Designing an antibody against the toxin HicA

The target was HicA from Coriobacteriia, the toxin of a bacterial toxin–antitoxin pair. The site was a largely helical surface together with the C-terminal tail.

The target sequence: MPDIYELIQRMRRQPNHVRFKDADRVARFFFGPPRIHGSHHVFRTPWPGDPRVNIQDRSGFVAPYQIKQLLAAVERRTSDGS

The starting antibody Fv: VH: QVQLQESGPGLVKPSETLSLTCTVSGFSVTSSYLHWVRQAPGKGLEWLGVIRKNGSKYYNTPFTSRLTISVDTSKNQFSLKLSSVTAADTAVYYCARHGAFGEFHWGQGTLVTVSS VL: EIVLTQSPDFQSVTPKEKVTITCRASQSVEFFIHWYQQKPDQSPKLLIKHAKFLDSGIPSRFSGSGSGTDFTLTINSLEAEDAATYYCQQTNPKPHTFGQGTKLEIK

This is the structural model for those sequences.
Amino acid sequence: MPDIYELIQRMRRQPNHVRFKDADRVARFFFGPPRIHGSHHVFRTPWPGDPRVNIQDRSGFVAPYQIKQLLAAVERRTSDGS
Amino acid sequence: QVQLQESGPGLVKPSETLSLTCTVSGFSVTSSYLHWVRQAPGKGLEWLGVIRKNGSKYYNTPFTSRLTISVDTSKNQFSLKLSSVTAADTAVYYCARHGAFGEFHWGQGTLVTVSS
Amino acid sequence: EIVLTQSPDFQSVTPKEKVTITCRASQSVEFFIHWYQQKPDQSPKLLIKHAKFLDSGIPSRFSGSGSGTDFTLTINSLEAEDAATYYCQQTNPKPHTFGQGTKLEIK
């Protein structure tokens, strides 16, 4: 099972081919449990506004723009903090 | 290759402004979160502040009135100014880049001595 | 402001022994703890990020563990080149803070 580092690198290389399970695992690691609304997982960030962390399960995958948002949020979380 | 290099005067007189520049290569100053950290001789590390990709800043509380961090996109540099220095500001000053998960890079450091 | 307290402040160690250094945060920092090695006249070198993830190129004898307030850096079989000062750093919340350092020397 790939660790969080490997999942992030896969997302950076191929943001248009990311499984929902993998995106969800990364988001939970950095932001904790989401609010769940149907196929959407909505994560709280420690900052107001963007980047936001929302992912939707679209037939097992996540849209590239949501992956790009997630990656930007991870960067802010690791570099800036709350 | 990502590199950061601090430069500036090694000696600053008390009450004057300490001014340092970090020249970077392998990335753009507008694409990263950029930090300054210092270390007094024989002492530990002290975080000074960050400038974000969007230009907004956060300064550590003791420095909010004296510290300015800025970027120069044309030279791919970012800088630190610390006003009204005293002997307590003598330290090795480091610039650093913290990027996405696994992108932690530090400069070599430059010693600044505050003395008459 | 989060205070990080390292233990011990200083340790003299025999090569090939296991070394454990602790870092305790005054309140939870979740897993946002990073460990650095610093040798004289050098910049800090990242060893462990986010409590347990070994940085690229760091020998596997180094490992990290913990979450919340209590964190540990372990060197499983000390080598002579591991003589250095070790720092923990938290990056959640701002301002970022460092532990006071742990100096390891070789016996």
């Amino acid at each position: 099972m790939p660790d969080i580092y490997e999942l992030i690198q896969r997302m950076r290389r191929q943001p248009n081919h990311v499984r929902f399970k993998d995106a969800d695992r990364v988001a939970r690691f950095f932001f904790g449990p989401p609010r769940i609304h149907g196929s959407h997982h909505v994560f709280r960030t420690p900052w107001p506004g963007d980047p936001r962390v929302n992912i939707q399960d679209r037939s097992g995958f996540v849209a590239p723009y949501q992956i790009k948002q997630l990656l930007a949020a991870v960067e802010r979380r690791t570099s800036d903090g709350s | 290759q990502v590199q950061l290099q601090e430069s500036g005067p090694g000696l600053v007189k008390p009450s004057e402004t300490l001014s340092l520049t970090c020249t970077v290569s392998g990335f753009s100053v507008t694409s990263s979160y950029l930090h300054w950290v210092r270390q007094a001789p024989g002492k530990g590390l002290e975080w000074l502040g960050v400038i974000r990709k969007n230009g907004s800043k956060y300064y550590n509380t003791p420095f909010t009135s004296r510290l300015t961090i800025s970027v120069d996109t044309s030279k791919n540099q970012f800088s630190l100014k610390l006003s009204s220095v005293t002997a307590a500001d003598t330290a090795v000053y480091y610039c650093a880049r913290h990027g996405a998960f696994g992108e932690f890079h530090w400069g070599q450091g430059t010693l600044v001595t505050v003395s008459s | 402001e989060i205070v990080l307290t390292q233990s011990p402040d200083f340790q003299s160690v025999t090569p090939k022994e296991k070394v454990t250094i602790t870092c305790r945060a005054s309140q939870s920092v979740e897993f946002f703890i990073h460990w650095y090695q610093q040798k004289p006249d050098q910049s800090p070198k990242l060893l462990i990020k986010h409590a347990k993830f070994l940085d690229s190129g760091i020998p596997s004898r180094f490992s990290g563990s913990g979450s919340g307030t209590d964190f540990t850096l372990t060197i499983n079989s000390l080598e002579a080149e591991d003589a250095a000062t070790y720092y923990c750093q938290q990056t959640n919340p701002k301002p970022h803070t460092f532990g006071q350092g742990t100096k390891l020397e070789i016996k």

All structures and binding outcomes here were computed, and none was tested by experiment. Numbering runs sequentially along each chain. Binder residues are marked heavy-chain or light-chain; unmarked numbered residues belong to the target.

Round 1. Light-chain Phe32Ile replaced a ring that rested against the target's Phe30 and Arg77. The result was likely a far poorer binder than the running best, the starting design. No reliable docking arrangement emerged, suggesting that a branched side chain could not stand in for the flat ring.

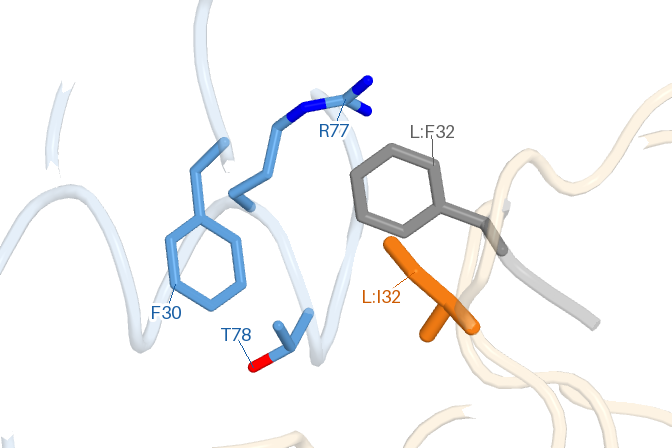
Light-chain Phe32Ile, old side chain gray and new orange, with target Phe30, Arg77 and Thr78 in blue. Only one of the repeated predictions is pictured each time, with dashes for its possible hydrogen bonds; the text goes by what most predictions agree on, which may be fewer bonds.

Round 2. Light-chain Lys94His changed a lysine that formed a salt bridge with Asp80 and hydrogen-bonded to the backbone of Gly81 and Ser82. The variant was expected to bind less avidly than the running best. Histidine hydrogen-bonded to Asp80, but probably lacked the charge and reach to hold the tail.

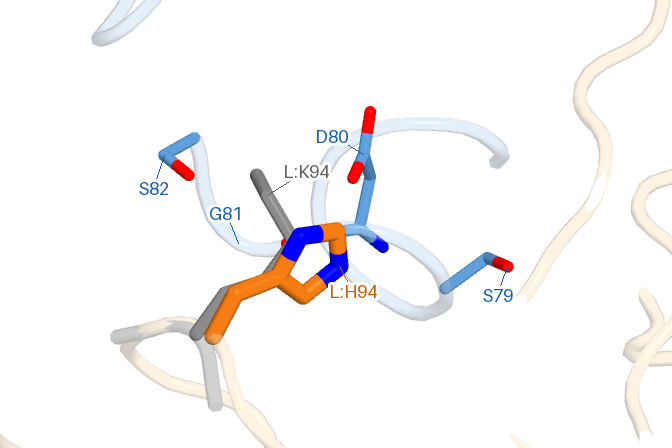
Light-chain Lys94His with target Ser79, Asp80, Gly81 and Ser82.

Round 3. Heavy-chain Tyr33His altered a ring lying across Glu75, Arg76, Ser79 and Asp80. Predicted affinity was lower than that of the running best. Histidine touched only Ser79, and its hydrogen bond there apparently did not repay the lost packing.

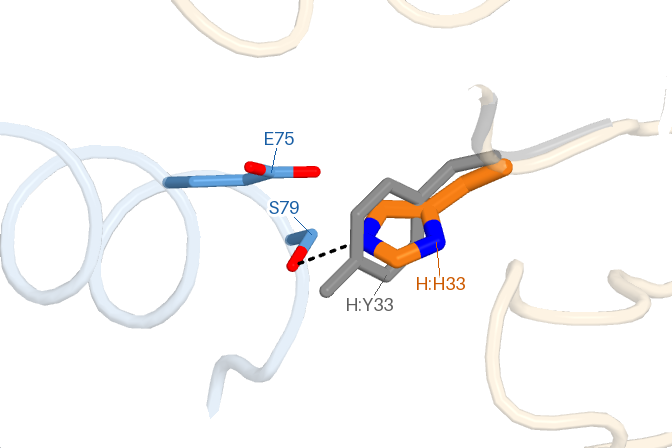
Heavy-chain Tyr33His with target Glu75 and Ser79, the old binder overlaid on the new pose.

Round 4. Heavy-chain Gly102Leu added a side chain in CDR-H3, where glycine had only grazed Tyr5. In the model, this binder stuck better than the running best, and the change was kept. Leucine nestled against Tyr5, Phe30, Val74 and Thr78, probably burying a hydrophobic patch that glycine had left open.

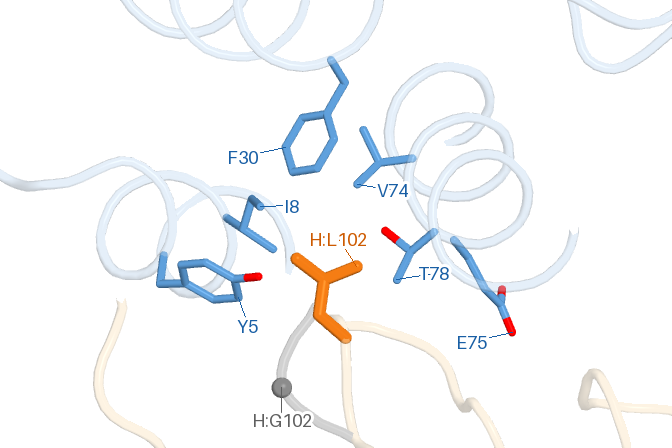
Heavy-chain Gly102Leu with target Tyr5, Ile8, Phe30, Val74 and Thr78.

Round 5. Light-chain Phe53His exchanged a ring that covered Asp3, Ile4, Tyr5 and Phe29. Computed binding was worse than that of the running best. Histidine kept Tyr5 and hydrogen-bonded to Asp3, but the binder shifted. Losing the nonpolar contact with Ile4 and Phe29 was a plausible cause.

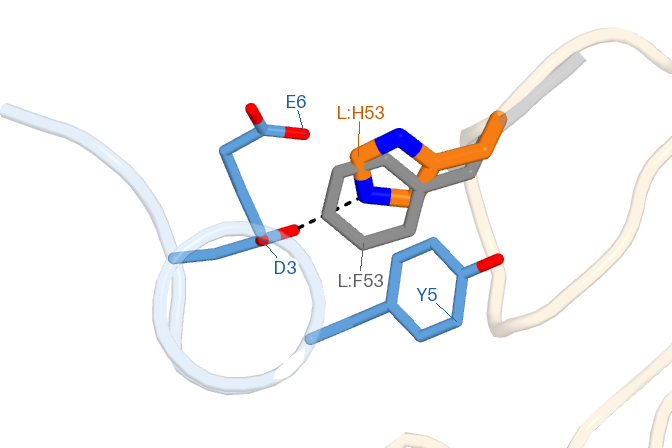
Light-chain Phe53His with target Asp3, Tyr5 and Glu6, the old binder overlaid on the new pose.

Round 6. Light-chain His50Asn replaced a residue that hydrogen-bonded to Tyr5 and Thr78 and leaned on Phe29 and Phe30. The variant was predicted to engage the target about as strongly as the running best did, and was not kept. Asparagine merely brushed Phe30 and Thr78, so the histidine's contacts may have brought little net benefit.

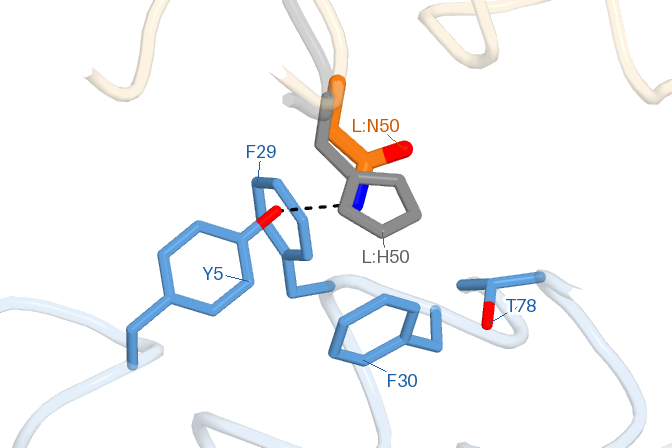
Light-chain His50Asn with target Tyr5, Phe29, Phe30 and Thr78.

Round 7. Light-chain His50Asn returned, joined by light-chain Phe31Asn and heavy-chain Ser32Ala. The histidine had the contacts just described, the phenylalanine lay against Phe29, and the serine skimmed Glu75. This was likely a better binder than the running best, and all three changes were carried forward. Both asparagines touched Phe29, light-chain Asn31 also hydrogen-bonding to its backbone, while alanine made no lasting contact. The new bond may have helped, but no single change could be credited.

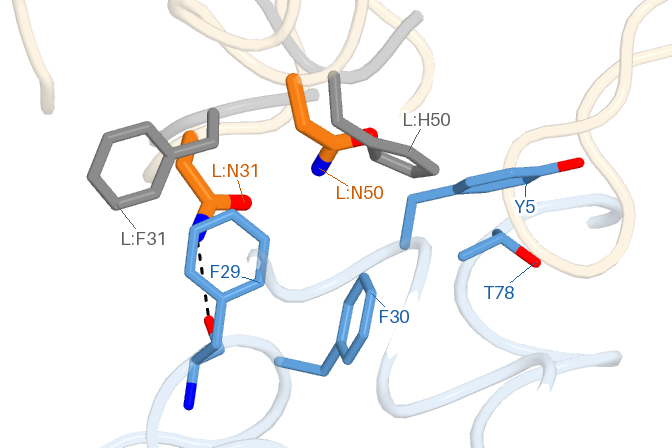
Light-chain His50Asn and Phe31Asn with target Tyr5, Phe29, Phe30 and Thr78.

Round 8. Light-chain Lys94Arg swapped the lysine that paired with Asp80 and bonded to the Ser82 backbone. The variant was expected to bind about as avidly as the running best, and was set aside. Arginine lost the Ser82 bond but preserved the salt bridge, which perhaps sufficed here.

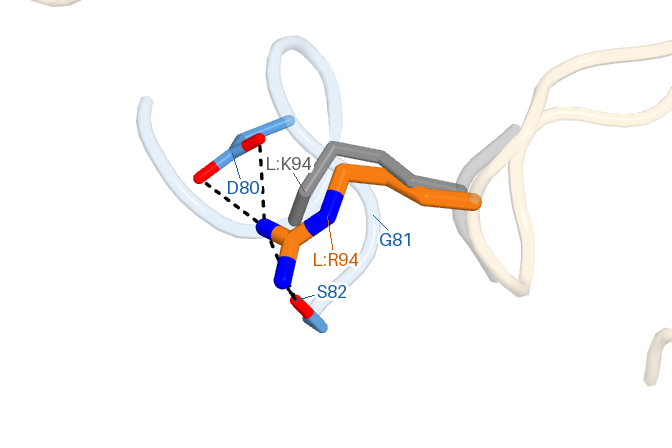
Light-chain Lys94Arg with target Asp80, Gly81 and Ser82.

Round 9. Heavy-chain Ala100Arg lengthened a CDR-H3 residue whose backbone hydrogen-bonded to Ser79. Modelled affinity was higher than that of the running best, so the change stayed. Arginine lay against Glu75. Its long, positive side chain plausibly suited that acidic neighbor, although no salt bridge appeared between them.

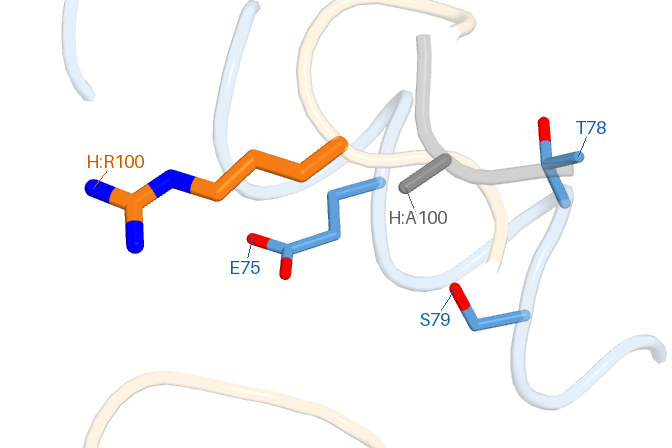
Heavy-chain Ala100Arg with target Glu75, Thr78 and Ser79.

Round 10. Heavy-chain Tyr33His, heavy-chain His98Gln and light-chain His96Arg came together. The tyrosine had covered Glu75, Arg76, Ser79 and Asp80, the heavy-chain His98 backbone had bonded to Ser79, and light-chain His96 had skirted Thr78 through Gly81. This binder was predicted to stick far worse than the running best. The new residues all hydrogen-bonded to the backbone of Ser79 or Asp80, but the binder moved and heavy-chain Leu102 lost Tyr5. Blame could not be apportioned, though the tyrosine change had already fared poorly alone.

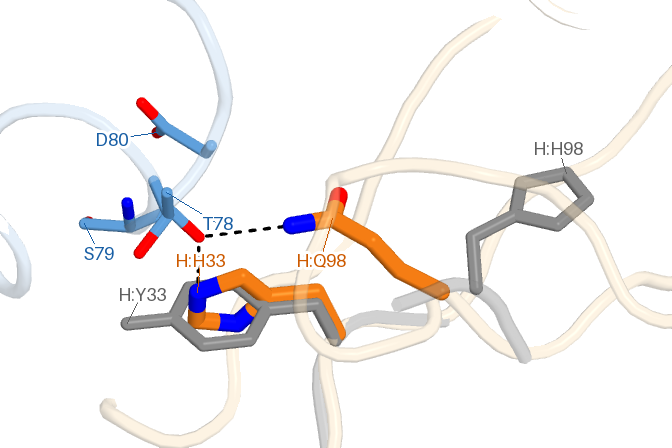
Heavy-chain Tyr33His and His98Gln with target Thr78, Ser79 and Asp80, the old binder overlaid on the new pose.

Round 11. Light-chain Lys94Arg was tried on the newer design, where lysine held Asp80 by a salt bridge and bonded to the backbone of Asp80 and Ser82. Predicted binding was worse than that of the running best. Arginine kept the bridge without those bonds. The contacts did not clearly explain why this change had been tolerated earlier.

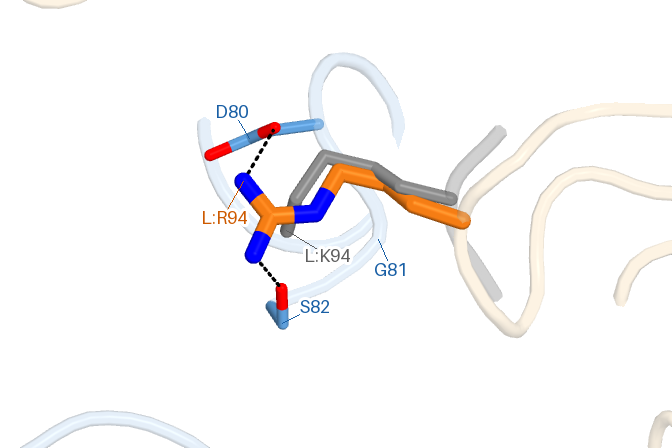
Light-chain Lys94Arg beside target Asp80, Gly81 and Ser82.

Round 12. Heavy-chain His98Glu placed an acid where histidine's backbone had bonded to Ser79. By computation, the variant engaged the target far less strongly than the running best did. It could not be placed with confidence; repulsion from Glu75 and Asp80 was one possible reason.

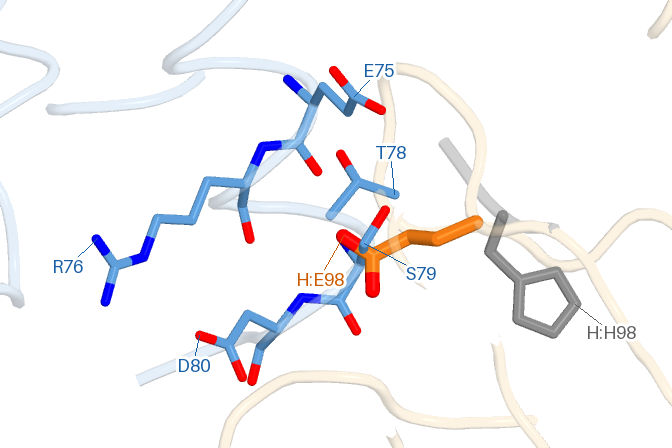
Heavy-chain His98Glu overlaid on the earlier pose, with target Glu75, Ser79 and Asp80.

Round 13. Light-chain Asn92Arg, Lys94Arg and His96Arg all fell in CDR-L3. The asparagine had bonded to Ser82, the lysine had held Asp80 and Ser82, and the histidine had lightly touched the tail. The result was likely a poorer binder than the running best. Light-chain Arg94 bonded to Ser82 but made no Asp80 salt bridge, light-chain Arg96 reached the backbone of Thr78 and Ser79, and light-chain Arg92 sat near Arg77. The lost bridge and that meeting of like charges may both have hurt.

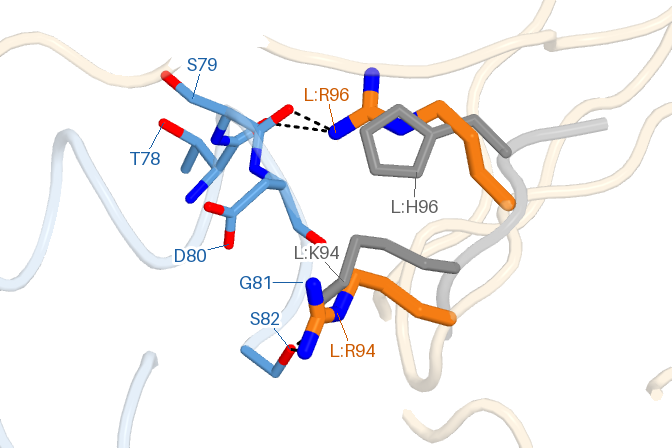
Light-chain Lys94Arg and His96Arg with target Thr78 through Ser82.

Round 14. Heavy-chain Gly99Tyr put a ring where glycine had faintly contacted Glu75, Thr78 and Ser79. The variant was expected to bind less avidly than the running best. Tyrosine only grazed Glu75, while heavy-chain Leu102 lost Phe30, suggesting that the added bulk disturbed the loop.

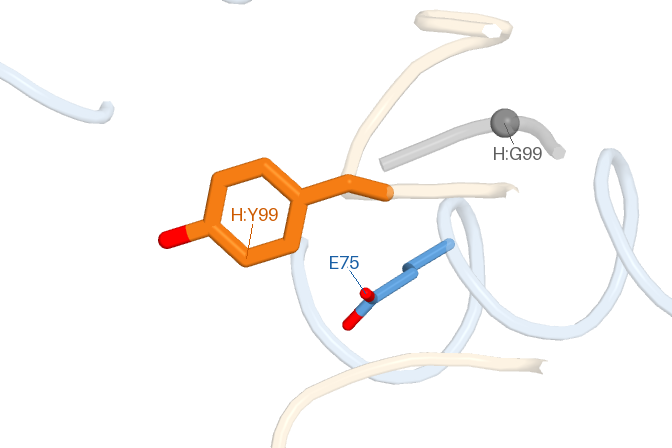
Heavy-chain Gly99Tyr with target Glu75, the old binder overlaid on the new pose.

Round 15. Heavy-chain Phe101Tyr added a hydroxyl to a residue that pressed against Arg12 and Leu71 and bonded through its backbone to Gln9. Predicted affinity was far lower than that of the running best. Tyrosine instead lay against Ile4, Tyr5 and Phe29, bonding to the backbone of the first two, and heavy-chain Leu102 lost Phe30. The hydroxyl's need for a partner may have drawn the ring from its seat.

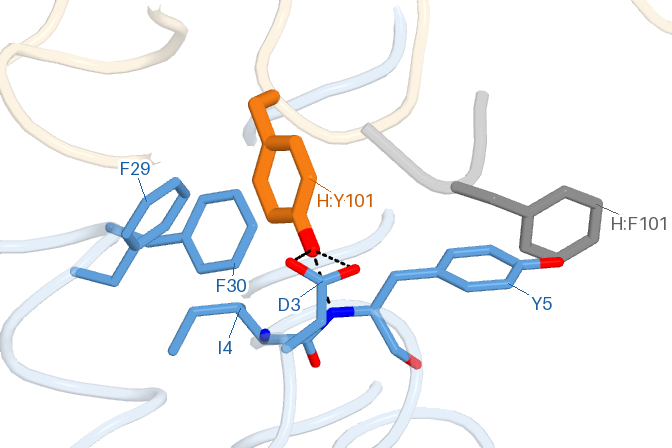
Heavy-chain Phe101Tyr with target Ile4, Tyr5 and Phe29, the old binder overlaid on the new pose.

Round 16. Heavy-chain Leu102Lys put a charge where leucine sat among Tyr5, Ile8 and Phe30. This binder was modelled as sticking far worse than the running best. No dependable complex emerged, probably because burying a charge in that hydrophobic patch was too costly.

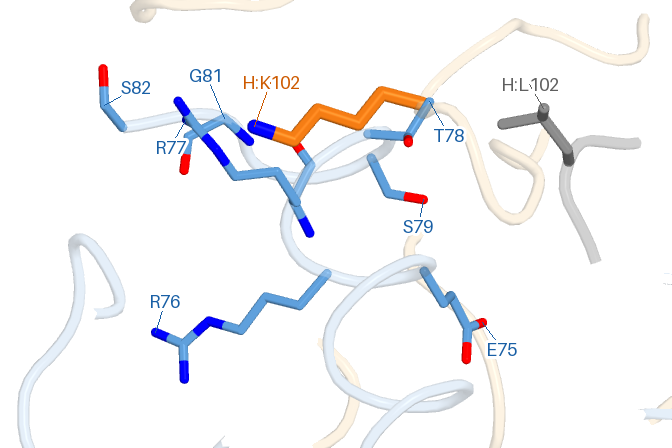
Heavy-chain Leu102Lys overlaid on the earlier pose, with target Glu75 through Ser79, Gly81 and Ser82.

The overall best was the design from round 9, carrying heavy-chain Ser32Ala, Ala100Arg and Gly102Leu with light-chain Phe31Asn and His50Asn. It was predicted to bind far better than the start, through a confidently modelled interface.

Its sequence: VH: QVQLQESGPGLVKPSETLSLTCTVSGFSVTSAYLHWVRQAPGKGLEWLGVIRKNGSKYYNTPFTSRLTISVDTSKNQFSLKLSSVTAADTAVYYCARHGRFLEFHWGQGTLVTVSS VL: EIVLTQSPDFQSVTPKEKVTITCRASQSVENFIHWYQQKPDQSPKLLIKNAKFLDSGIPSRFSGSGSGTDFTLTINSLEAEDAATYYCQQTNPKPHTFGQGTKLEIK

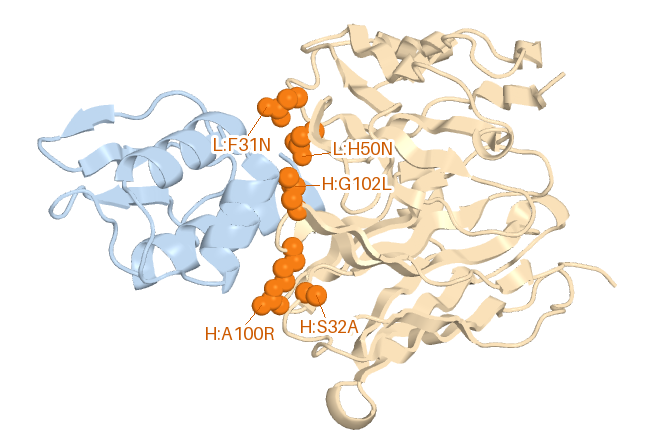
The final complex, target pale blue and binder pale orange, with side chains that differ from the start as orange spheres.

The predictions favored nonpolar side chains against this target's helices: heavy-chain Leu102 on Tyr5, Ile8 and Phe30, heavy-chain Phe101 on Arg12 and Leu71, light-chain Phe32 on Phe30 and Arg77, and light-chain Phe53 on Ile4 and Phe29. Toward the C-terminus, they favored the broad ring of heavy-chain Tyr33 and positive residues beside the acids, with heavy-chain Arg100 at Glu75 and light-chain Lys94 at Asp80. Light-chain Asn31 and Asn50 were favored only as part of a combination.

The predictions went against trading broad ring contacts for histidine's hydrogen bonds, and against crowding CDR-L3 with arginine. In the heavy-chain CDR-H3, they argued for avoiding an acid at position 98, a bulky ring at 99, a hydroxyl at 101 and a positive charge at 102.